The target was a DUF2383 domain-containing protein.

Target sequence: MDTDMNWQEITDKLLKREWSAVETYQQVLHKAREELARNAEFQELATILSDHQQAASQLEARMQQPERRADGCFGGWGTWSKVVMGAASIFGDRVVLRALKAGEESGSKRYQEVLEATTAMPAELKPLFLDQLAKQQAHIRALDGLISRRLDLPIEPGT

Starting minibinder sequence: SKTPEERAELIKERAKIIKKANKLEDDIIDREARKILKFIDDFVDSGGGGDAREKAIEKLDKMFPSFEDIVEALIRFMDSLYEALNKLIN

Predicted structure:
Amino acid sequence: MDTDMNWQEITDKLLKREWSAVETYQQVLHKAREELARNAEFQELATILSDHQQAASQLEARMQQPERRADGCFGGWGTWSKVVMGAASIFGDRVVLRALKAGEESGSKRYQEVLEATTAMPAELKPLFLDQLAKQQAHIRALDGLISRRLDLPIEPGT
Amino acid sequence: SKTPEERAELIKERAKIIKKANKLEDDIIDREARKILKFIDDFVDSGGGGDAREKAIEKLDKMFPSFEDIVEALIRFMDSLYEALNKLIN
């Protein structure tokens, strides 16, 4: 009886979050590339971007008619990259890392709640959602590590 | 005890309700993100520095978890709505 939870709609919402994450990490890394291209911290963020790109690709492959927008406005998440980039421009790396972590925590909670849903899940989605939950939890740990190291680094000149 | 025609109409009404709820969810997420963006823009407009900057960082650190709490509440609401609507059709 029950595909009534509309697993296509759930997948579409997850896809829109992943597209927003991809845009956000792309913008953060683009800004940092000229200054930190060989930095281990840059490589950690690039790995996280790659994970979100892979997640978006895998979710999109499971959509019958994936929705796309030319400008990167992705449902309710279209403003998030502006929040992160605004924080980066004004408050620096520490606040940016916390904003990125908040996004990962929100995404982790969404994957966790989807996996806990009582409606029968299509068999092909469960391994994907488990993998994405594990990856987002790893992203949270990586971002925590970056935040901790930033607390010990010199503050930008001109503060 | 429901006829096929009655069930089809209920499924159609469920789709309308879910569509409205999805739009409301999107609007709330965007609105709450824009509150954070407005706070950032207002700090820039104030020309803040020194102590004002550190206080702004502290407030942003509280605003991000608050945004997460709202998103989590929306997820729980949407899950409850789906479950209630499916029970009415069955």
């Amino acid at each position: 009886m029950d595909t009534d939870m509309n697993w296509q709609e759930i997948t579409d919402k997850l896809l829109k979050r992943e597209w927003s994450a991809v845009e956000t990490y792309q913008q953060v890394l683009h800004k940092a590339r000229e200054e930190l291209a060989r930095n281990a911290e840059f490589q950690e963020l690039a790995t996280i971007l790659s994970d979100h790109q892979q997640a978006a690709s895998q979710l999109e492959a499971r959509m019958q008619q994936p929705e796309r927008r030319a400008d990167g406005c992705f449902g309710g998440w279209g403003t998030w990259s502006k929040v992160v980039m605004g924080a980066a421009s004004i408050f620096g790396d520490r606040v940016v890392l916390r904003a990125l972590k908040a996004g990962e925590e929100s995404g982790s909670k969404r994957y966790q709640e989807v996996l806990e849903a009582t409606t029968a899940m299509p068999a092909e989605l469960k391994p994907l959602f488990l993998d994405q939950l594990a990856k987002q939890q790893a992203h949270i740990r990586a971002l925590d590590g970056l935040i901790s190291r930033r607390l010990d680094l010199p503050i930008e000149p001109g503060t | 005890s429901k006829t096929p025609e009655e069930r089809a109409e209920l499924i159609k009404e469920r789709a309308k309700i879910i569509k409205k709820a999805n739009k409301l969810e999107d609007d709330i997420i965007d609105r709450e993100a824009r509150k954070i963006l407005k706070f950032i823009d207002d700090f820039v407009d104030s020309g803040g520095g020194g102590d004002a900057r550190e206080k702004a960082i502290e407030k942003l650190d509280k605003m991000f978890p608050s945004f997460e709490d709202i998103v989590e509440a929306l997820i729980r609401f949407m899950d409850s709505l789906y479950e209630a609507l499916n029970k009415l059709i069955n």

All structures and mutational effects described here came from computation, and none was measured experimentally.

In the first round, N22R/I40Y was predicted to diminish binding severely. In the starting design, which remained the baseline, binder Asn22 on helix 1 hydrogen-bonded to target Glu9 and Lys13, while binder Ile40 lay against target Gly86, Ala87 and Phe91. The variant could not be placed reliably on the target. Arginine may have been repelled by the lysine, or tyrosine may have been too large for a close approach to glycine and alanine, but neither mutation was tested alone.

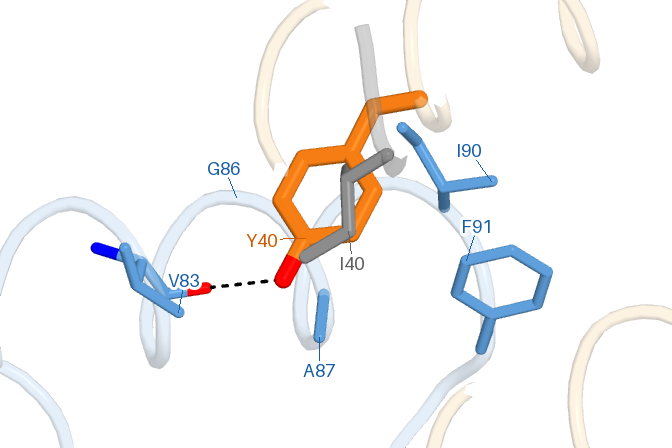
The I40Y site, with the old side chain in gray, the new one in orange, and target Val83, Gly86, Ala87, Ile90 and Phe91 in blue. In every panel, a dashed line is a polar contact in that particular model; the text goes by what most predictions agree on, which may be fewer bonds.

In round 2, E25P greatly underperformed the baseline in silico. Binder Glu25 had formed a salt bridge with target Lys13, and the variant had no dependable binding mode. Proline removes the charge and also lacks the backbone amide hydrogen that a helix needs, so it plausibly disturbed helix 1 as well as the ion pair.

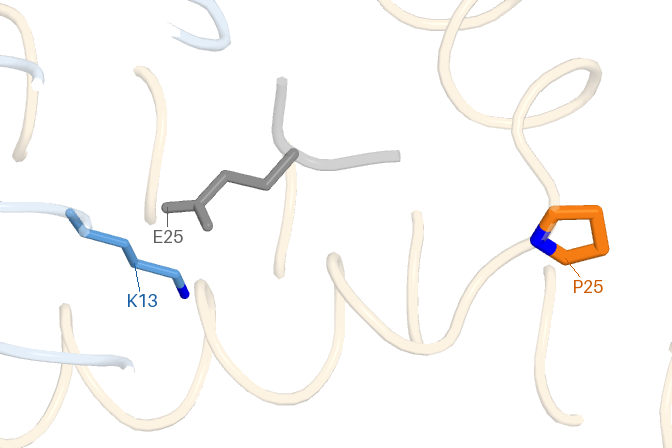
E25P superimposed on the earlier design's pose, beside target Lys13.

Round 3 introduced N22D/S66A, and predicted binding was improved. At binder position 22, hydrogen bonds to target Glu9 and Lys13 gave way to packing and a salt bridge with Lys13, although the new aspartate also sat near the negative Glu9. Binder position 66, on helix 2, made no lasting target contact as either serine or alanine, while nearby Phe64 gained contact with target Val95. The ion pair or alanine's greater helix propensity could have been responsible. Both mutations entered the baseline.

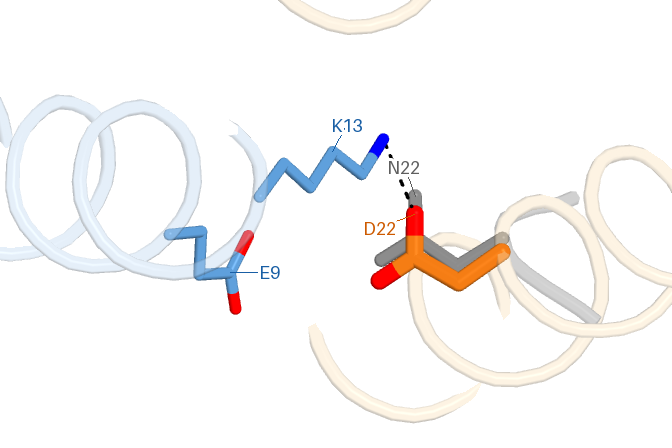
N22D with target Glu9 and Lys13.

In round 4, L37Y/R53G was predicted to be strongly deleterious. Binder Leu37 had rested against target Lys82 and Val83, and binder Arg53 had covered target Phe91 while hydrogen-bonding to the backbone of Ile90 and Phe91. No trustworthy complex emerged for the variant. Crowding by tyrosine and loosening of helix 2 by glycine were both possible causes, and the pair was discarded.

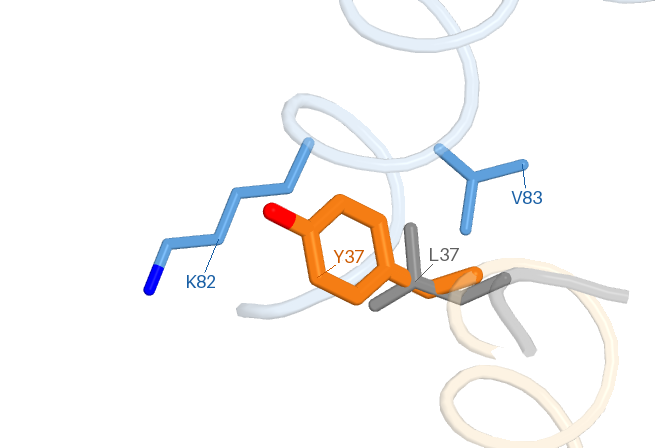
L37Y with target Lys82 and Val83.

With D51E in round 5, predicted binding was sharply reduced. Neither acid at this helix 2 position touched the target consistently. Elsewhere, a salt bridge between binder Arg14 and target Asp2 disappeared, but the local contacts did not explain why so conservative a mutation cost so much. The binder kept Asp51.

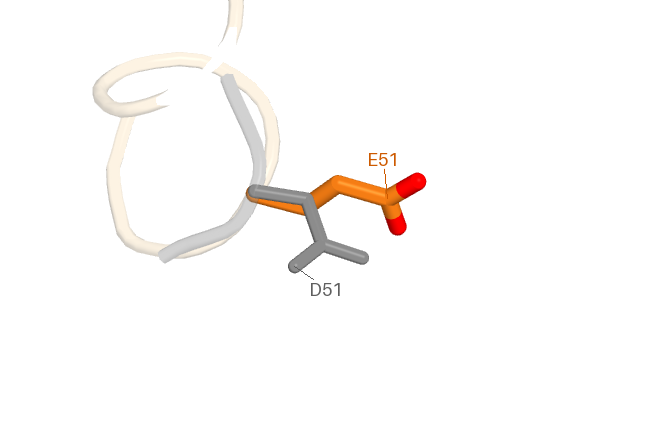
The D51E site, with no target residue near enough to be drawn.

Round 6 tested I11V, which was predicted to impair binding. Binder Ile11, on helix 1, had leaned against target Asp2, whereas valine only grazed it. Valine is one carbon smaller, so the likely cause was a loss of reach toward the target's N-terminus. The baseline was retained.

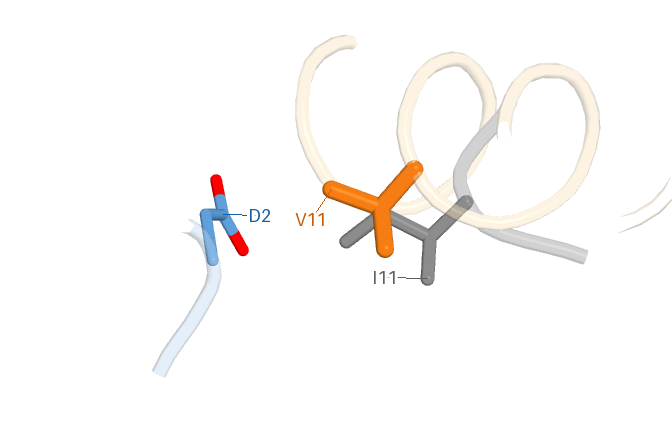
I11V with target Asp2.

In round 7, I36M underperformed in silico by a wide margin and was dropped. Methionine met the same target residues as isoleucine, Trp80 and Val83, although binder Ile11 lost contact with target Asp2 and binder Ile75 with target Glu113. The unchanged local partners offered no clear explanation. A compact, branched side chain may have seated helix 1 on this hydrophobic patch better than a long, flexible one.

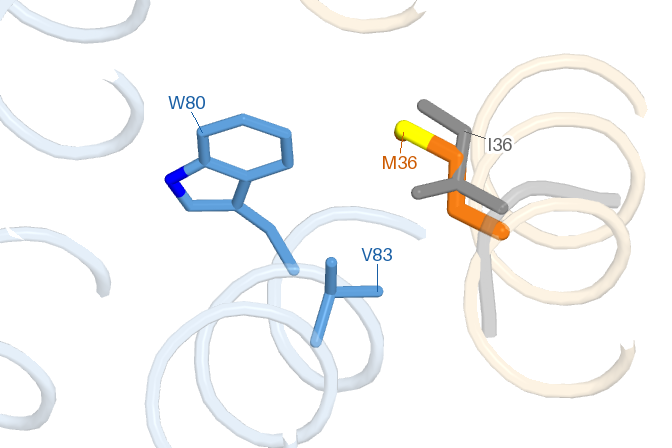
I36M with target Trp80 and Val83.

The mutation in round 8, D61H, was predicted to diminish binding greatly. Binder Asp61, on helix 2, had lain against target Arg98 and formed a salt bridge with it. With histidine, the binder's placement became uncertain. Histidine is bulkier and mostly uncharged at neutral pH, so it probably could not replace a carboxylate as the arginine's partner. Asp61 stayed.

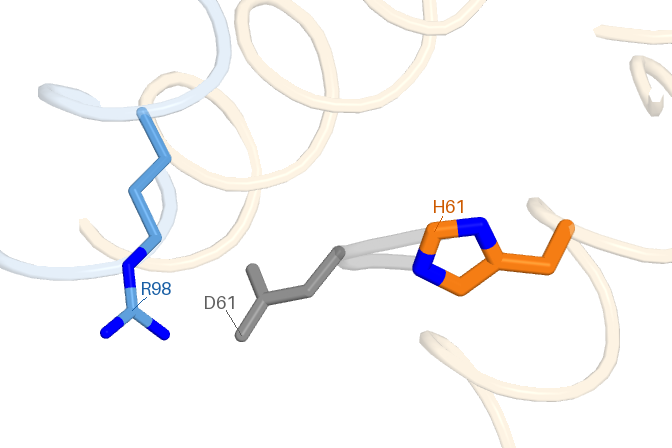
D61H superimposed on the earlier design's pose, beside target Arg98.

In round 9, R34Q was predicted to be deleterious. Binder Arg34, on helix 1, had touched target Thr79, and glutamine kept that contact while adding a hydrogen bond to it. The contacts therefore did not account for the decline, a reminder that an extra hydrogen bond need not improve a design. The mutation was not adopted.

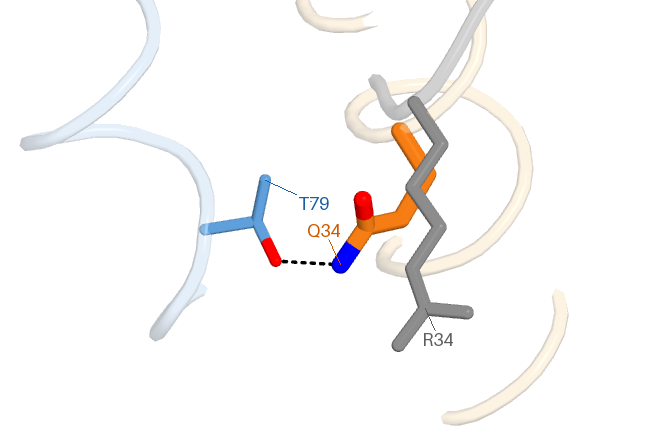
R34Q with target Thr79.

Round 10 brought I75D, which was predicted to boost binding. On helix 2, binder Ile75 had placed a hydrocarbon side chain against the charged target residues Arg110 and Glu113. Aspartate stayed against Arg110 and formed a salt bridge with it, suggesting that a polar residue suited these surroundings better. Contacts also shifted on helix 1: binder Ile11 and Arg14 left target Asp2, and Arg14 engaged target Met5 and Asn6. This variant became the baseline.

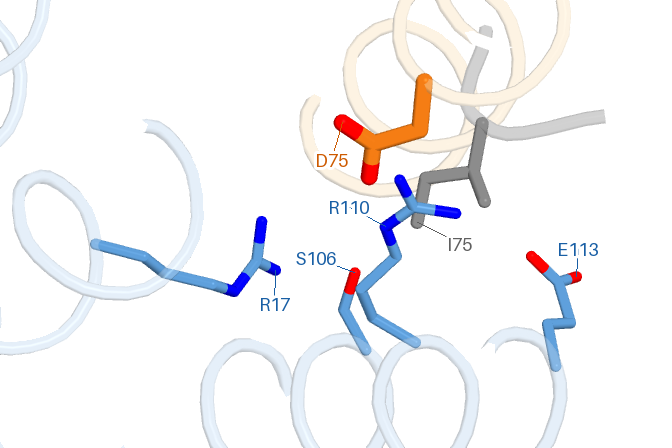
I75D with target Arg17, Ser106, Arg110 and Glu113.

With I18N in round 11, predicted binding was reduced. Binder Ile18 had rested on target Glu9, but asparagine found no stable partner. One helical turn away, binder Arg14 lost its hydrogen bonds to the target's Met5 backbone and Asn6, along with its salt bridge to Glu9. Ile18, which was kept, may thus have helped hold this stretch of helix 1 against the target.

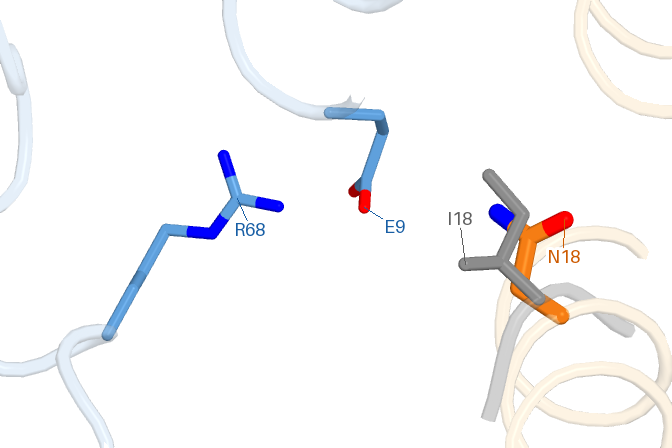
I18N with target Glu9 and Arg68.

In round 12, E54W/D75Y was predicted to be neutral. Binder Glu54 had only brushed target Arg94, and tryptophan made no persistent contact. Binder Tyr75 still lay against target Arg110, without the salt bridge. Meanwhile, binder Asp22 and Asp26 gained interactions with target Lys13, and binder Arg14 lost its polar links to target Met5, Asn6 and Glu9. Gains and losses may have cancelled, and neither mutation was carried forward.

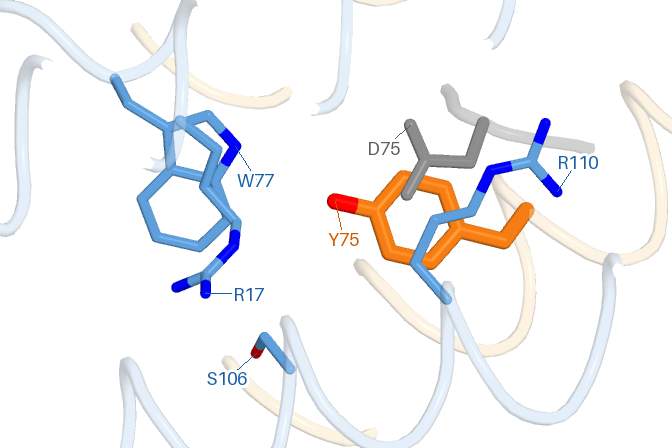
D75Y with target Arg17, Trp77, Ser106 and Arg110.

In round 13, E68F outperformed the baseline in silico. Binder Glu68, on helix 2, had contacted target Ala102, Gly103 and Ser106, with a hydrogen bond to Ser106 and a salt bridge to Arg17. Phenylalanine gave up those polar bonds, preserved the packing and also reached target Trp77 and Trp80. The small target residues apparently left room for a ring, whose burial against the tryptophans seemed to outweigh the lost bonds. Phe68 joined the baseline.

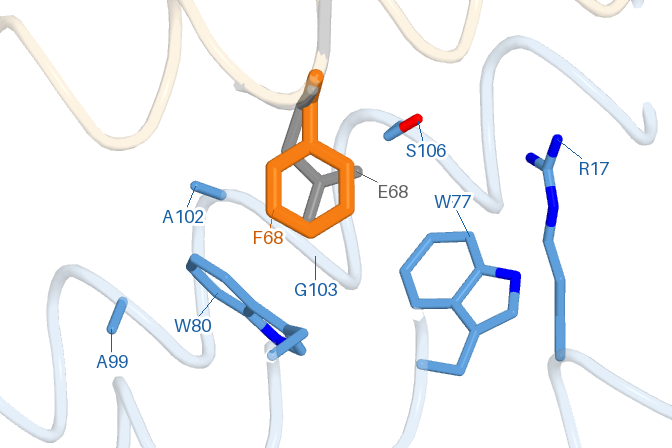
E68F with target Arg17, Trp77, Trp80, Ala99, Ala102, Gly103 and Ser106.

Round 14 tested F43W, and predicted binding was essentially unchanged. Both rings at this helix 1 position sat against target Ile90 and Phe91, while binder Asp30 lost its contact with target Gly76. The site appeared to accept a larger aromatic group without offering it new partners, so the binder retained Phe43.

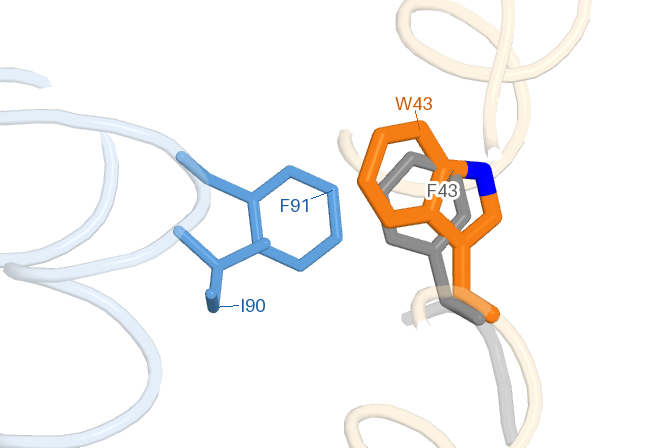
F43W with target Ile90 and Phe91.

In round 15, D75Q performed on a par with the baseline in silico and was not kept. Binder Asp75 by then formed salt bridges with target Arg17 and Arg110. Glutamine preserved only the packing against Arg110, and contacts of binder Asp30 with target Gly76 and binder Met78 with target Lys13 also lapsed. The negative charge thus seemed less important than its salt bridges had implied.

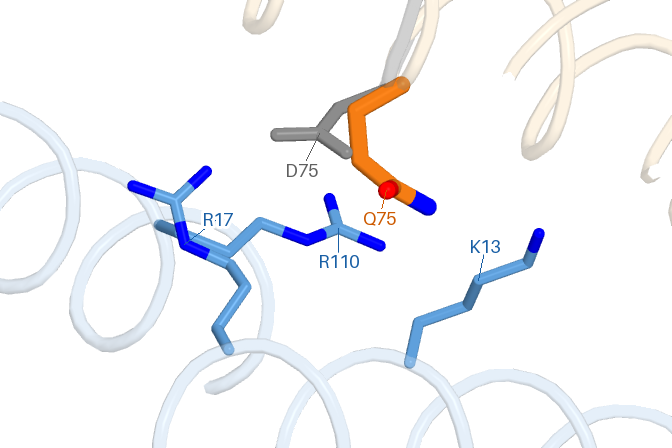
D75Q with target Lys13, Arg17 and Arg110.

The mutation in round 16, D75S, was predicted to be neutral. Serine touched target Arg110 but could form no salt bridge. Binder Glu72 gained packing against target Ser106, and binder Met78 lost contact with target Lys13. Asp75 remained in the baseline, but serine, glutamine and tyrosine (the last alongside E54W) had all roughly matched it. The earlier gain may therefore have come from replacing isoleucine with a side chain bearing a polar group, whether charged or not.

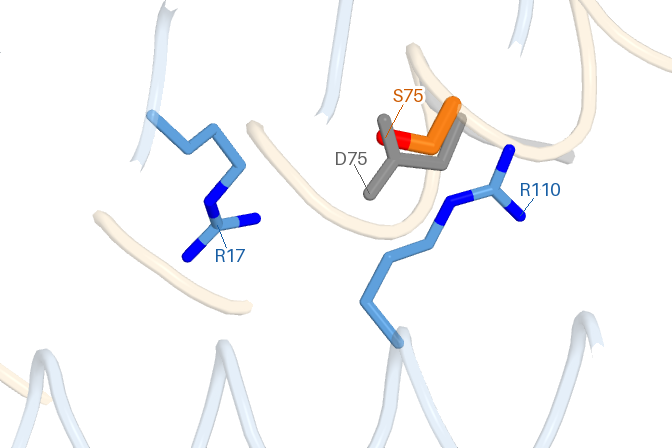
D75S with target Arg17 and Arg110.

With R53V in round 17, predicted binding was about the same, and the baseline stood. Binder Arg53 had hydrogen-bonded to the backbone of target Ile90 and covered Phe91, which valine scarcely reached. Binder Asp61 lost packing against target Arg98, but a new salt bridge between binder Glu54 and target Arg94 may have compensated. Since arginine appeared dispensable here, the large loss in round 4 more likely reflected the introduction of tyrosine, glycine or both.

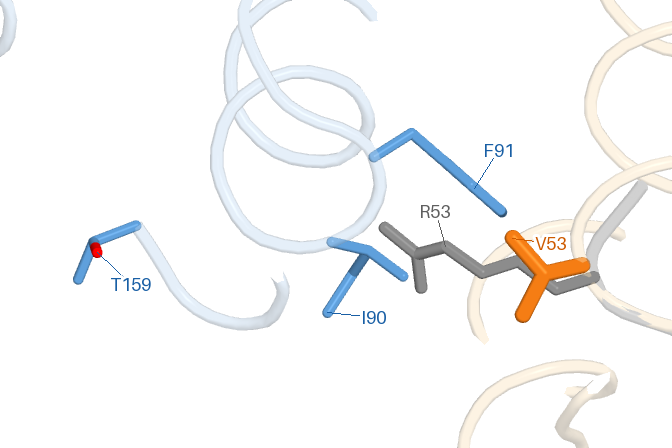
R53V with target Ile90, Phe91 and Thr159.

The best design overall carried N22D/S66A/E68F/I75D and far outperformed the starting minibinder in silico.

Final sequence: SKTPEERAELIKERAKIIKKADKLEDDIIDREARKILKFIDDFVDSGGGGDAREKAIEKLDKMFPAFFDIVEALDRFMDSLYEALNKLIN

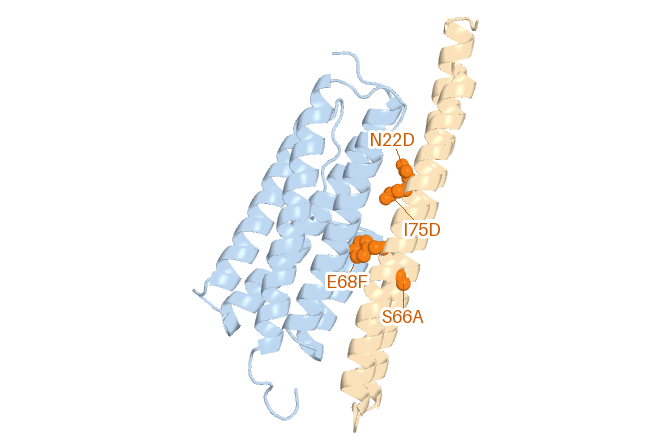
The whole final complex, with the target in pale blue, the binder in pale orange and the side chains that differ from the start as orange spheres.

Taken together, the predictions favored a binder whose two helices covered the target's hydrophobic surface with closely fitting side chains. Binder Ile36, Leu37, Ile40 and Phe43 lined the target stretch from Lys82 to Phe91, with binder Ile57 and Leu60 also meeting Phe91. Binder Phe64, Phe67 and Phe68 gathered around target Trp77 and Trp80. An aromatic ring was preferred to glutamate at binder position 68, and isoleucine to methionine at 36, whereas position 43 accepted phenylalanine or tryptophan.

Around this core, the favored design set acids against the target's basic residues: binder Asp22 and Glu25 at target Lys13, and binder Asp61 at target Arg98, although Asp22 was tested only together with Ala66. Binder position 75, facing target Arg110, appeared to need a polar group more than a charge, and position 53 tolerated valine. Near the target's N-terminus, isoleucine was preferred at binder positions 11 and 18.

The predictions argued against proline at binder position 25, histidine at 61, and the paired mutations that put tyrosine at 37 or 40. They also favored keeping binder Arg34 and Asp51, where mild-looking substitutions were costly for reasons the contacts did not reveal.